The target is a lipocalin/cytosolic fatty-acid binding domain-containing protein from Tetranychus, and the starting design is a 64-residue minibinder with a leading loop and two helices. Every structure and binding outcome described here is a computational prediction, not a measurement.

Target sequence: MKMIATLFFVFAFASPAFGGWFGWCPTPPAAPEGTDITKIAGRWYEIARPTKASENGLTCVTSDFTLRPDGDYNITNLGLKPDGSKAGEYGEAKRTDSQSLLNVYSFAVKLPFPIGFNIAEADYDDYFVAYTCIGVPPFFTSKHAWILSRKNTMDADKLKRLTDLVINQYGVEPAEIEVTPQKDCKYWPVPQ

Starting binder sequence: QSLLNFLDDEEMERMARAIRIVIENHKERKENGDDEVEEGEVVYTDEEIEAYKELLEILKKKLA

Backbone model:
Amino acid sequence: MKMIATLFFVFAFASPAFGGWFGWCPTPPAAPEGTDITKIAGRWYEIARPTKASENGLTCVTSDFTLRPDGDYNITNLGLKPDGSKAGEYGEAKRTDSQSLLNVYSFAVKLPFPIGFNIAEADYDDYFVAYTCIGVPPFFTSKHAWILSRKNTMDADKLKRLTDLVINQYGVEPAEIEVTPQKDCKYWPVPQ
Amino acid sequence: QSLLNFLDDEEMERMARAIRIVIENHKERKENGDDEVEEGEVVYTDEEIEAYKELLEILKKKLA
């Protein structure tokens, strides 16, 4: 039993993206019935982000999910640096056996494992909330969320509800999520 | 943005310290032949430790 349980924990533990729920990370709620990961395709405007991501000073941030023939996505994150130049980050999101979990890989920073992004809630024509937790159990955890929208604005009551969701159900500290500046933006083209 | 851009220097340093502990504990377990696993204990495979060593090098570079 111990050896079998150890092997099971090792396999469950072998991926920090899957380990977004590993160790001290909260267990995500079940995906809503009818969740269809292909419906996140297209452009999303970043409405809220991890507070620490603001160290780059990016504004007018978008995330583009380009559906590939194999059902995975190319991800293009674009933004405006303080000096007015383009910021770009490229990667991919791979589907898992879960309709609410994507394994995200950066092309710029080659990690030995994916980062797991859980879809906490989605209304595919309106908004998309992503959550990640990275840990080195039992010594370290870090919990973060993004709130994305099909428009570059979001109603204040909706933003509050979604922010409260990630705080109350995912344990994101209120100080660790912030609004992304999206005022008076000229956006970079959607990738082809 | 990229995965690591949502971590500040303090979090990266805390992660690096945690990784060092996990690597050292793994080394000690192997040297002492301690293969018993208590219920609830986190025991890493050699492959997981190698991944953490790679992550540690990435963190050290970003913190430099």

The binder's leading loop lies against the target's strands, with F6 nestled among target P50, T132, I134, H144 and W146. On the first helix, binder E11 forms a salt bridge with target K52 and hydrogen bonds with S142 and H144, while M15, A18, I19, I21 and V22 cover a hydrophobic patch around target V136, F139 and F140. The second helix rests on the target loop carrying L111, P112 and F113. Each round makes substitutions in the parent, meaning the best design so far, and is judged against it.

How should the D8F variant be ranked against the starting design? Level with it, by prediction. Binder D8 touches target K52 but sits near the like-charged E55. Phenylalanine removes that charge and reaches target E176 as well as K52, yet the pose shifts and binder Y52 loses its hydrogen bond to the backbone of target G135. Gains and losses may cancel, and the parent stays.

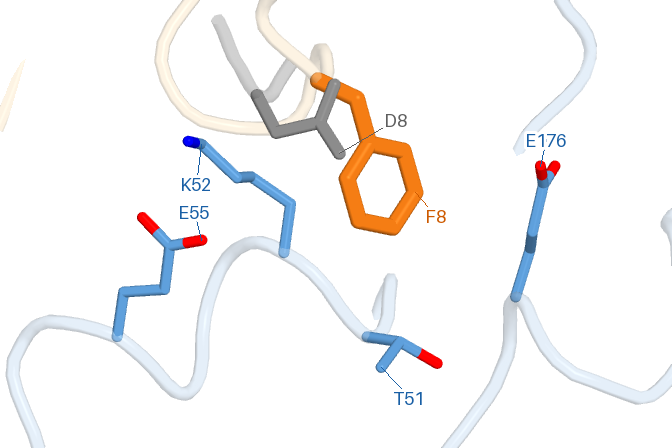
D8F near target K52, E55 and E176, with the old side chain gray, the new one orange and target residues blue. Each close-up shows one of several predicted models, with close polar atoms joined by dashes; the text goes by what most predictions agree on, which may be fewer bonds.

True or false: with L7K/Y52L, the binder no longer binds as well as the parent? False; it is predicted to bind about as well. Binder L7 only grazes target S142 and H144, whereas lysine lies against the acidic E176. Leucine at binder position 52 gives up the tyrosine's contacts with target G135 and V136. In the shifted pose, binder N5 gains a backbone hydrogen bond to target H144, but F6 slips off P50, T132 and I134. Neither substitution is kept.

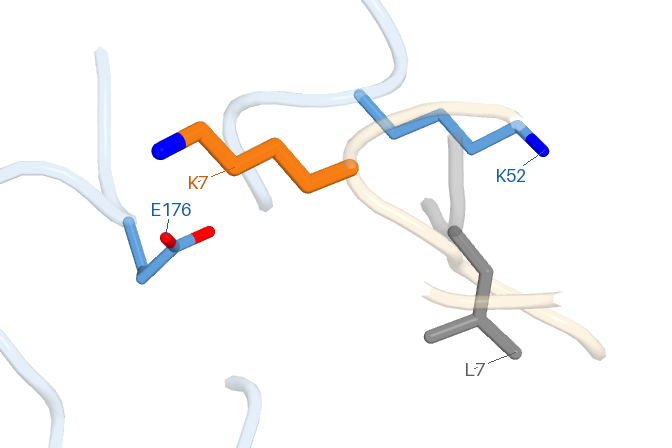
L7K near target K52 and E176, with the old binder laid onto the new pose.

What is the binding outcome of Q1A/N25L/Y44F? Essentially unchanged binding in the model. Alanine at the binder's tip has little contact with the target, much like the glutamine before it. Binder L25 settles on target F139, which asparagine only brushed. Binder F44 still touches target P137 but, lacking a hydroxyl, makes no hydrogen bond to its backbone. The pose moves, and this apparent trade of polar for nonpolar contact leaves the parent in place.

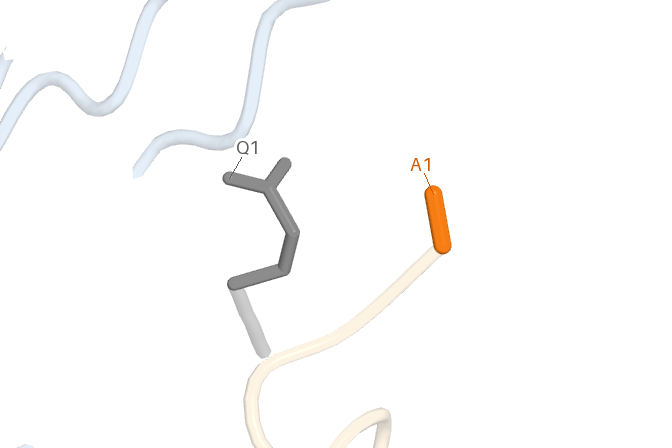
Q1A, with the old binder laid onto the new pose and no target residue close enough to draw.

Does Q1M/I21K strengthen the binder's hold on the target? Yes, binding is predicted to be stronger. Where binder Q1 hardly engaged, M1 packs against target F65, F117 and W146, and its backbone hydrogen bonds to E46, S63 and N77. Binder K21 lies on target F139 just as isoleucine did. As the pose adjusts, binder L3 meets target E89 and L4 meets V109, though Y52 loses its bond to G135. A flexible, nonpolar methionine anchoring the chain's end in an aromatic pocket is the likeliest explanation, but the two substitutions are not tested apart. Both enter the parent.

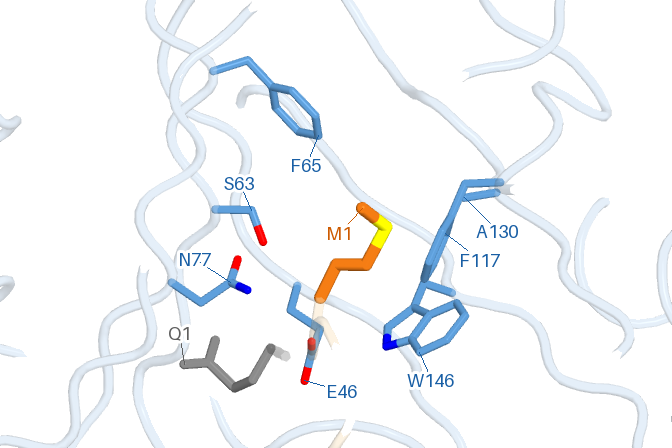
Q1M among target E46, S63, F65, N77, F117 and W146, with the old binder laid onto the new pose.

Would F6Y/N25I/E54I leave the binder binding any differently from the parent? No, the computed binding is much the same. Binder Y6 keeps the contacts with target P50, T132, H144 and W146 but lets go of I115 and I134. Binder I25 adds packing on target F139, and I54 touches P112 as glutamate did. Extra nonpolar surface at these two helix positions brings no net benefit in this combination, and the parent is retained.

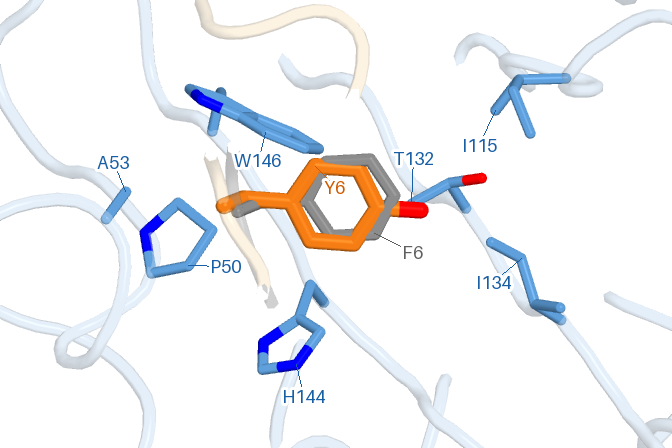
F6Y among target P50, I115, T132, I134, H144 and W146.

Were the binder to carry I19F/E54L, how would it fare? Likely worse than the parent. Binder F19 contacts target V136, as isoleucine did, while L54 has no lasting contact where glutamate touched P112. Binder M15 also comes off target I134, and A51 comes off P112. The bulkier ring may nudge the helices out of place, or leucine may fit poorly beside the target loop; this round cannot tell which. Both are dropped.

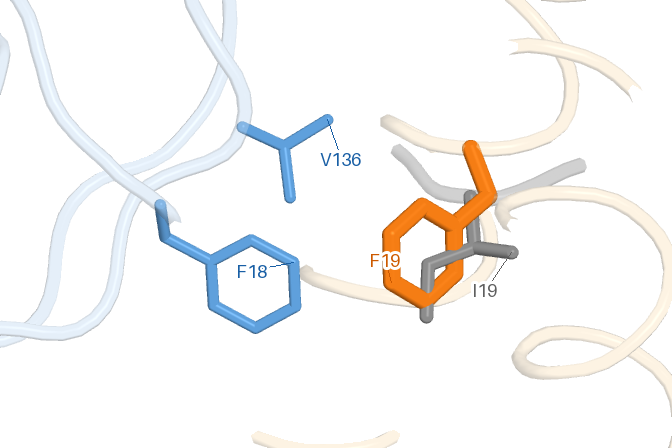
I19F beside target F18 and V136.

Where does the E11R variant rank against the parent? About level, according to the prediction. Binder E11 hydrogen bonds to target S142 and H144, and arginine exchanges those bonds for a salt bridge with target E176. That even a charge reversal is tolerated suggests this spot offers polar partners for either charge. The parent keeps its glutamate.

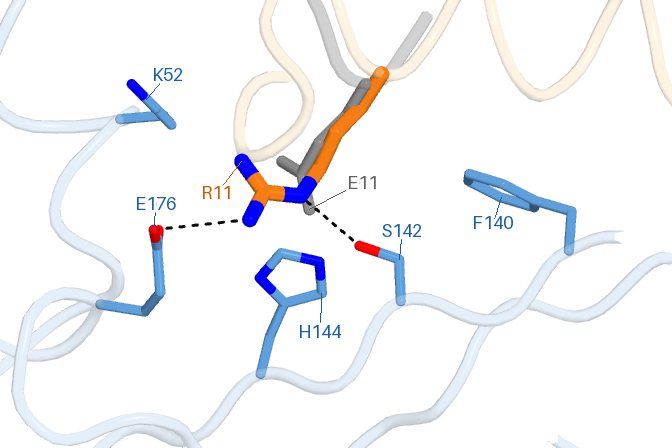
E11R near target K52, S142, H144 and E176.

Is it true that E10Q/R14I/E41Q makes the binder bind less well? True, it is predicted to bind less well. Binder positions 10 and 41 have no persistent target contact before or after. I14 keeps the arginine's contact with target F140 and adds W21, but binder E11 loses its hydrogen bond to target H144. That loss may contribute, as may the removal of charges that could support the binder's own fold. The contacts do not settle the cause, and the parent stands.

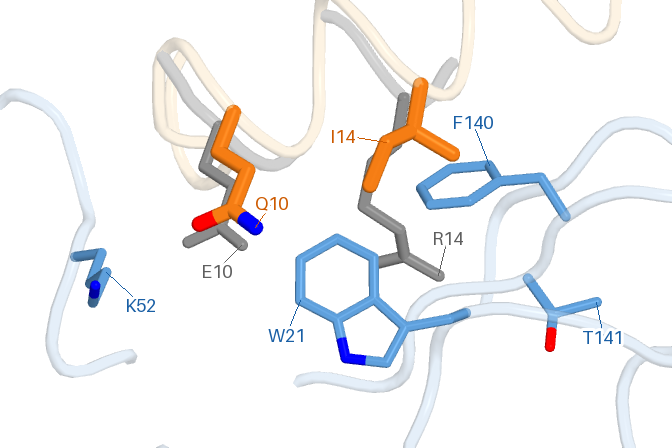
R14I and E10Q near target W21, K52 and F140.

How is the binding outcome of L7M best described? As improved binding, in the model. Binder L7 rests on target H144, while methionine only skims K52, F140, S142 and H144. Elsewhere, binder A18 gains contact with target F140. The gain belongs to this lone substitution, though its own contacts do not explain it. Perhaps an unbranched side chain lets the first helix seat more closely. M7 joins the parent.

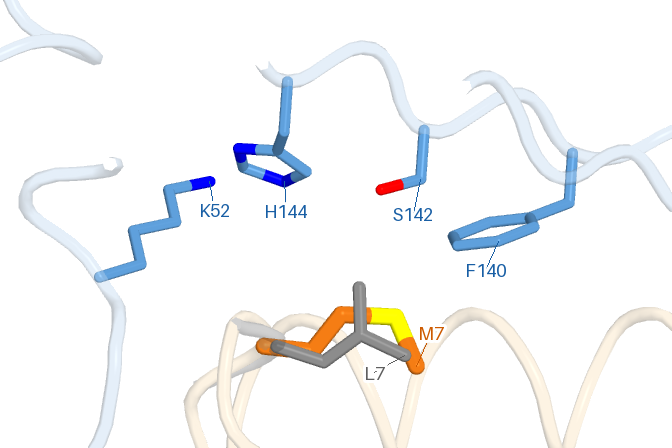
L7M near target K52, F140, S142 and H144.

Does A51K tighten the binder's grip? No, predicted binding stays roughly where it was. Alanine and lysine at binder position 51 both touch target P112. The longer side chain finds no new partner, so the site appears to have room for it without rewarding it. The parent is unchanged.

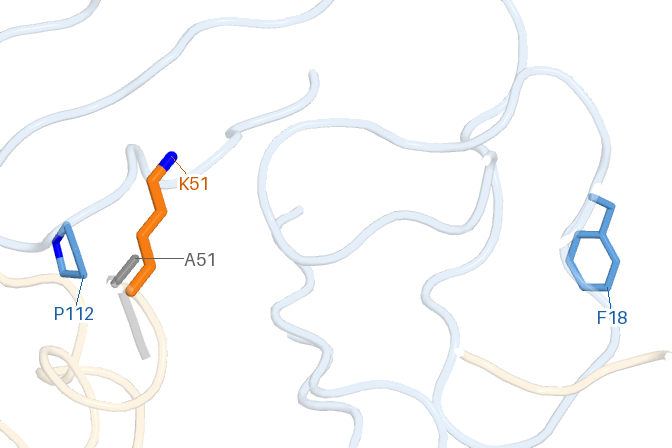
A51K beside target F18 and P112.

Would F6W/Y52L make any difference to binding? Essentially none is predicted. Binder W6 keeps most of the phenylalanine's partners, losing target I115 but reaching A53 and F117, so the pocket seems able to house a larger ring. Binder L52 loses the tyrosine's contact with target V136. Binder S2 and N5 gain hydrogen bonds to target E89 and S54 respectively, while M15 leaves I134. Neither substitution is carried forward.

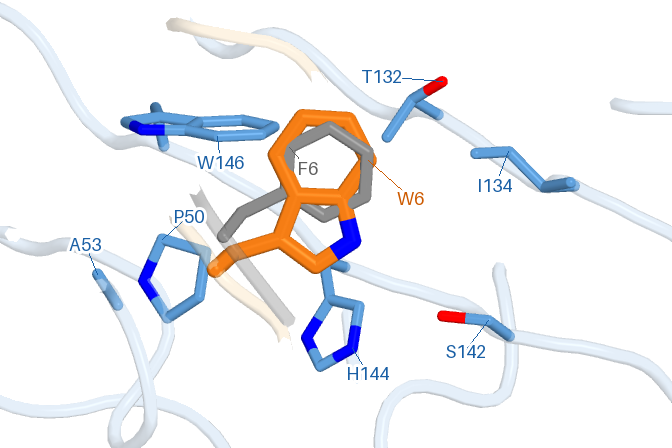
F6W among target P50, A53, T132, I134, H144 and W146.

With L3I/A51K/Y52L, how would the binder fare against the target? Likely better than the parent. Binder I3 preserves the backbone hydrogen bond to target E89 and the packing on E89, V104 and S106, though it no longer reaches I75. Binder K51 stays on target P112, and L52 moves from V136 to W21. Binder S2 gains a hydrogen bond to target E89, M7 meets I134 as M15 leaves it, and Y44 packs on P137.

A51K made no difference alone, and Y52L appeared in two level variants, which points tentatively to L3I. Isoleucine branches close to the backbone and favors an extended chain, which could suit lying along the target's strands. Still, the substitutions may work only together, and all three enter the parent.

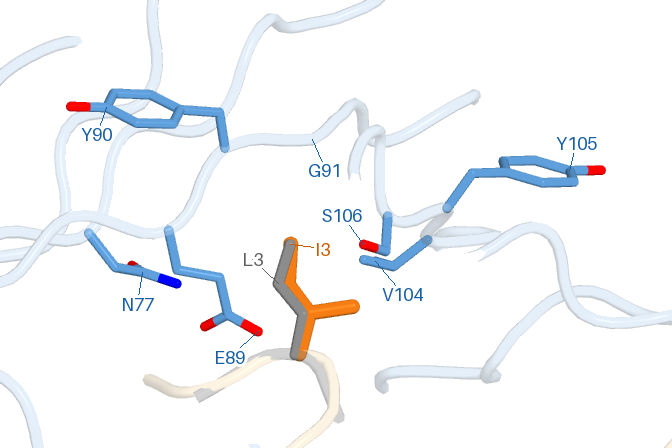
L3I beside target N77, E89, V104 and S106.

How does V22A/V37P rank against the parent? Below it, in predicted binding. Binder V22 packs on target F139, whereas the shorter alanine scarcely reaches F139 or V136. Binder position 37 has no stable target contact as either valine or proline. Thinner cover of the hydrophobic patch is a plausible cause, although proline could also distort the loop between the helices. Both are discarded.

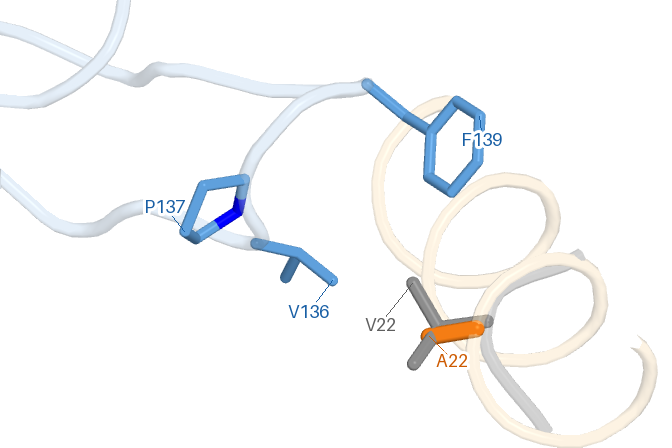
V22A near target V136, P137 and F139.

True or false: E54N weakens binding relative to the parent? False; the modelled binding is about as good. Asparagine at binder position 54 touches target P112 just as glutamate does. Proline offers no charged partner, so the negative charge is probably dispensable here. The parent keeps E54.

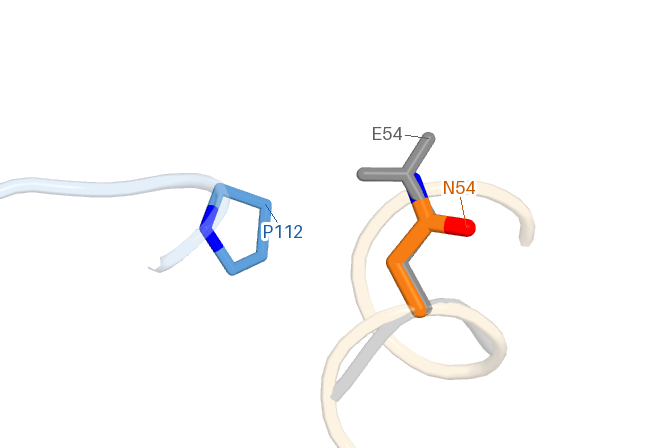
E54N beside target P112.

What becomes of binding with M7L/E11L/E48R? It is predicted to be severely impaired. Binder L7 only brushes target I134, on which methionine packed. Binder L11 still touches target F140 but cannot make the glutamate's hydrogen bonds to S142 and H144, and position 48 has no regular contact either way. The pose shifts, and binder M1 loses target F65 and its backbone bonds to E46 and S63, while I3 moves onto F117 and W146.

Undoing the favorable L7M probably costs something. Leucine at position 11 also supplies no substitute polar interaction, as arginine did. The displaced anchor may be the consequence, but the blame cannot be divided, and the parent stays.

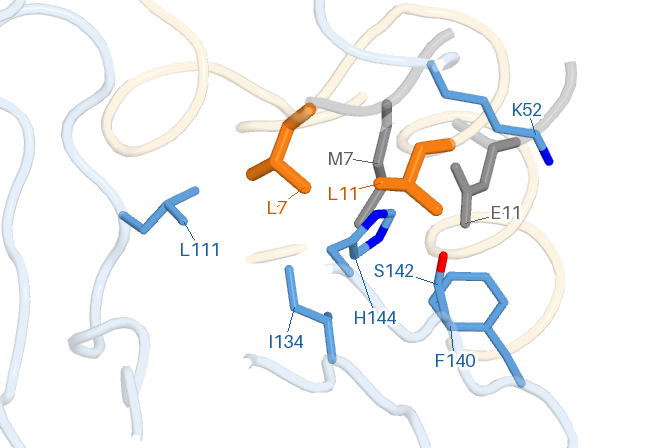
E11L and M7L near target I134, F140, S142 and H144.

Does K62I strengthen binding? No, the prediction hardly moves. Binder position 62, near the end of the second helix, makes no sustained contact as lysine or isoleucine, so the added nonpolar surface seems to go unused. Binder M7 loses its contact with target I134 without evident cost. The substitution is not kept.

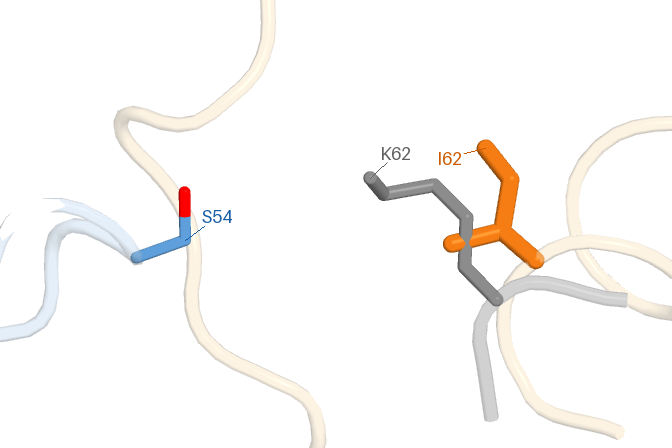
K62I with target S54 nearby.

Would K60E change how well the binder binds? No, it is expected to bind much as the parent does. Neither side chain at binder position 60 engages the target, which probably explains why reversing the charge matters so little. Binder L55 picks up target P112 and M7 again leaves I134. The parent remains as it is.

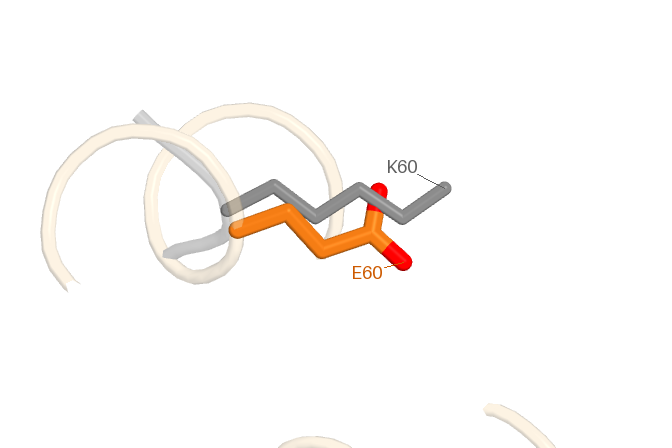
K60E, with no target residue close enough to draw.

Were the binder to carry M1L/L4H/N5H, how would it compare with the parent? Likely worse. Binder L1 sits on target I75, E89 and V104, away from the methionine's aromatic pocket and without its backbone hydrogen bonds. Binder H4 loses the leucine's backbone bond to target E89 and its snug fit against S106, V109 and L111. Binder H5 now rests on target E89, but I3 loses its bond there as the pose shifts. The whole leading segment appears to slip out of register, though no single substitution can be blamed. None is adopted.

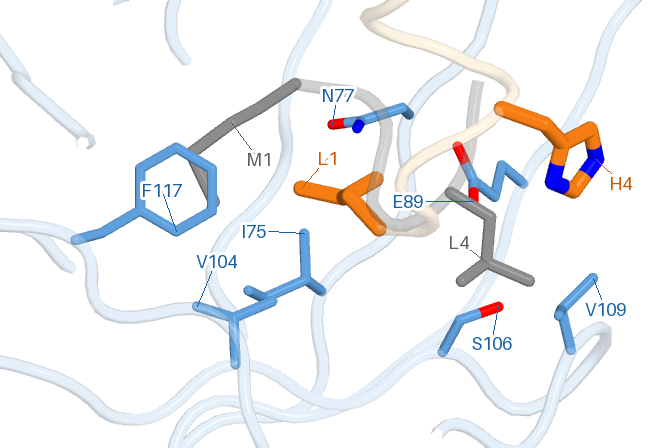
M1L and L4H near target I75, E89, V104, V109 and F117, with the old binder laid onto the new pose.

The best design overall comes from round 12 and carries Q1M/L3I/L7M/I21K/A51K/Y52L. It is predicted to bind far better than the starting design, and its interface is modelled with confidence.

Final binder sequence: MSILNFMDDEEMERMARAIRKVIENHKERKENGDDEVEEGEVVYTDEEIEKLKELLEILKKKLA

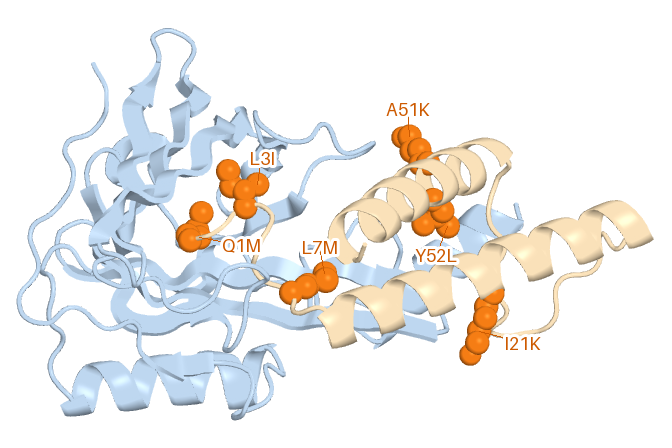
The whole final complex, with the target pale blue, the binder pale orange and side chains that differ from the start as orange spheres.

What, then, does this target want from a binder? The predictions favor a well-anchored leading loop. Binder position 1 does best as methionine, set among target F65, F117, W146 and L148 with its backbone bonded to E46, S63 and N77. Positions 3 and 4 suit aliphatic residues, isoleucine and leucine, whose backbones bond to target E89. Position 6 accepts each aromatic ring tried against target P50, H144 and W146, and position 7 prefers methionine to leucine.

Along the first helix, the predictions favor a polar, charged residue at position 11, with M15, A18, I19 and V22 providing closely fitting nonpolar cover for target V136, F139 and F140. Binder L52, L55 and I58 add hydrophobic contact with target W21 and the loop from V109 to F113, while positions 51, 60 and 62 look permissive. The changes to avoid, each seen only alongside other substitutions, are rebuilding the anchor around M1 and L4, putting leucine at 11, enlarging 19, shrinking 22, and removing the charges at 10, 14 and 41 together.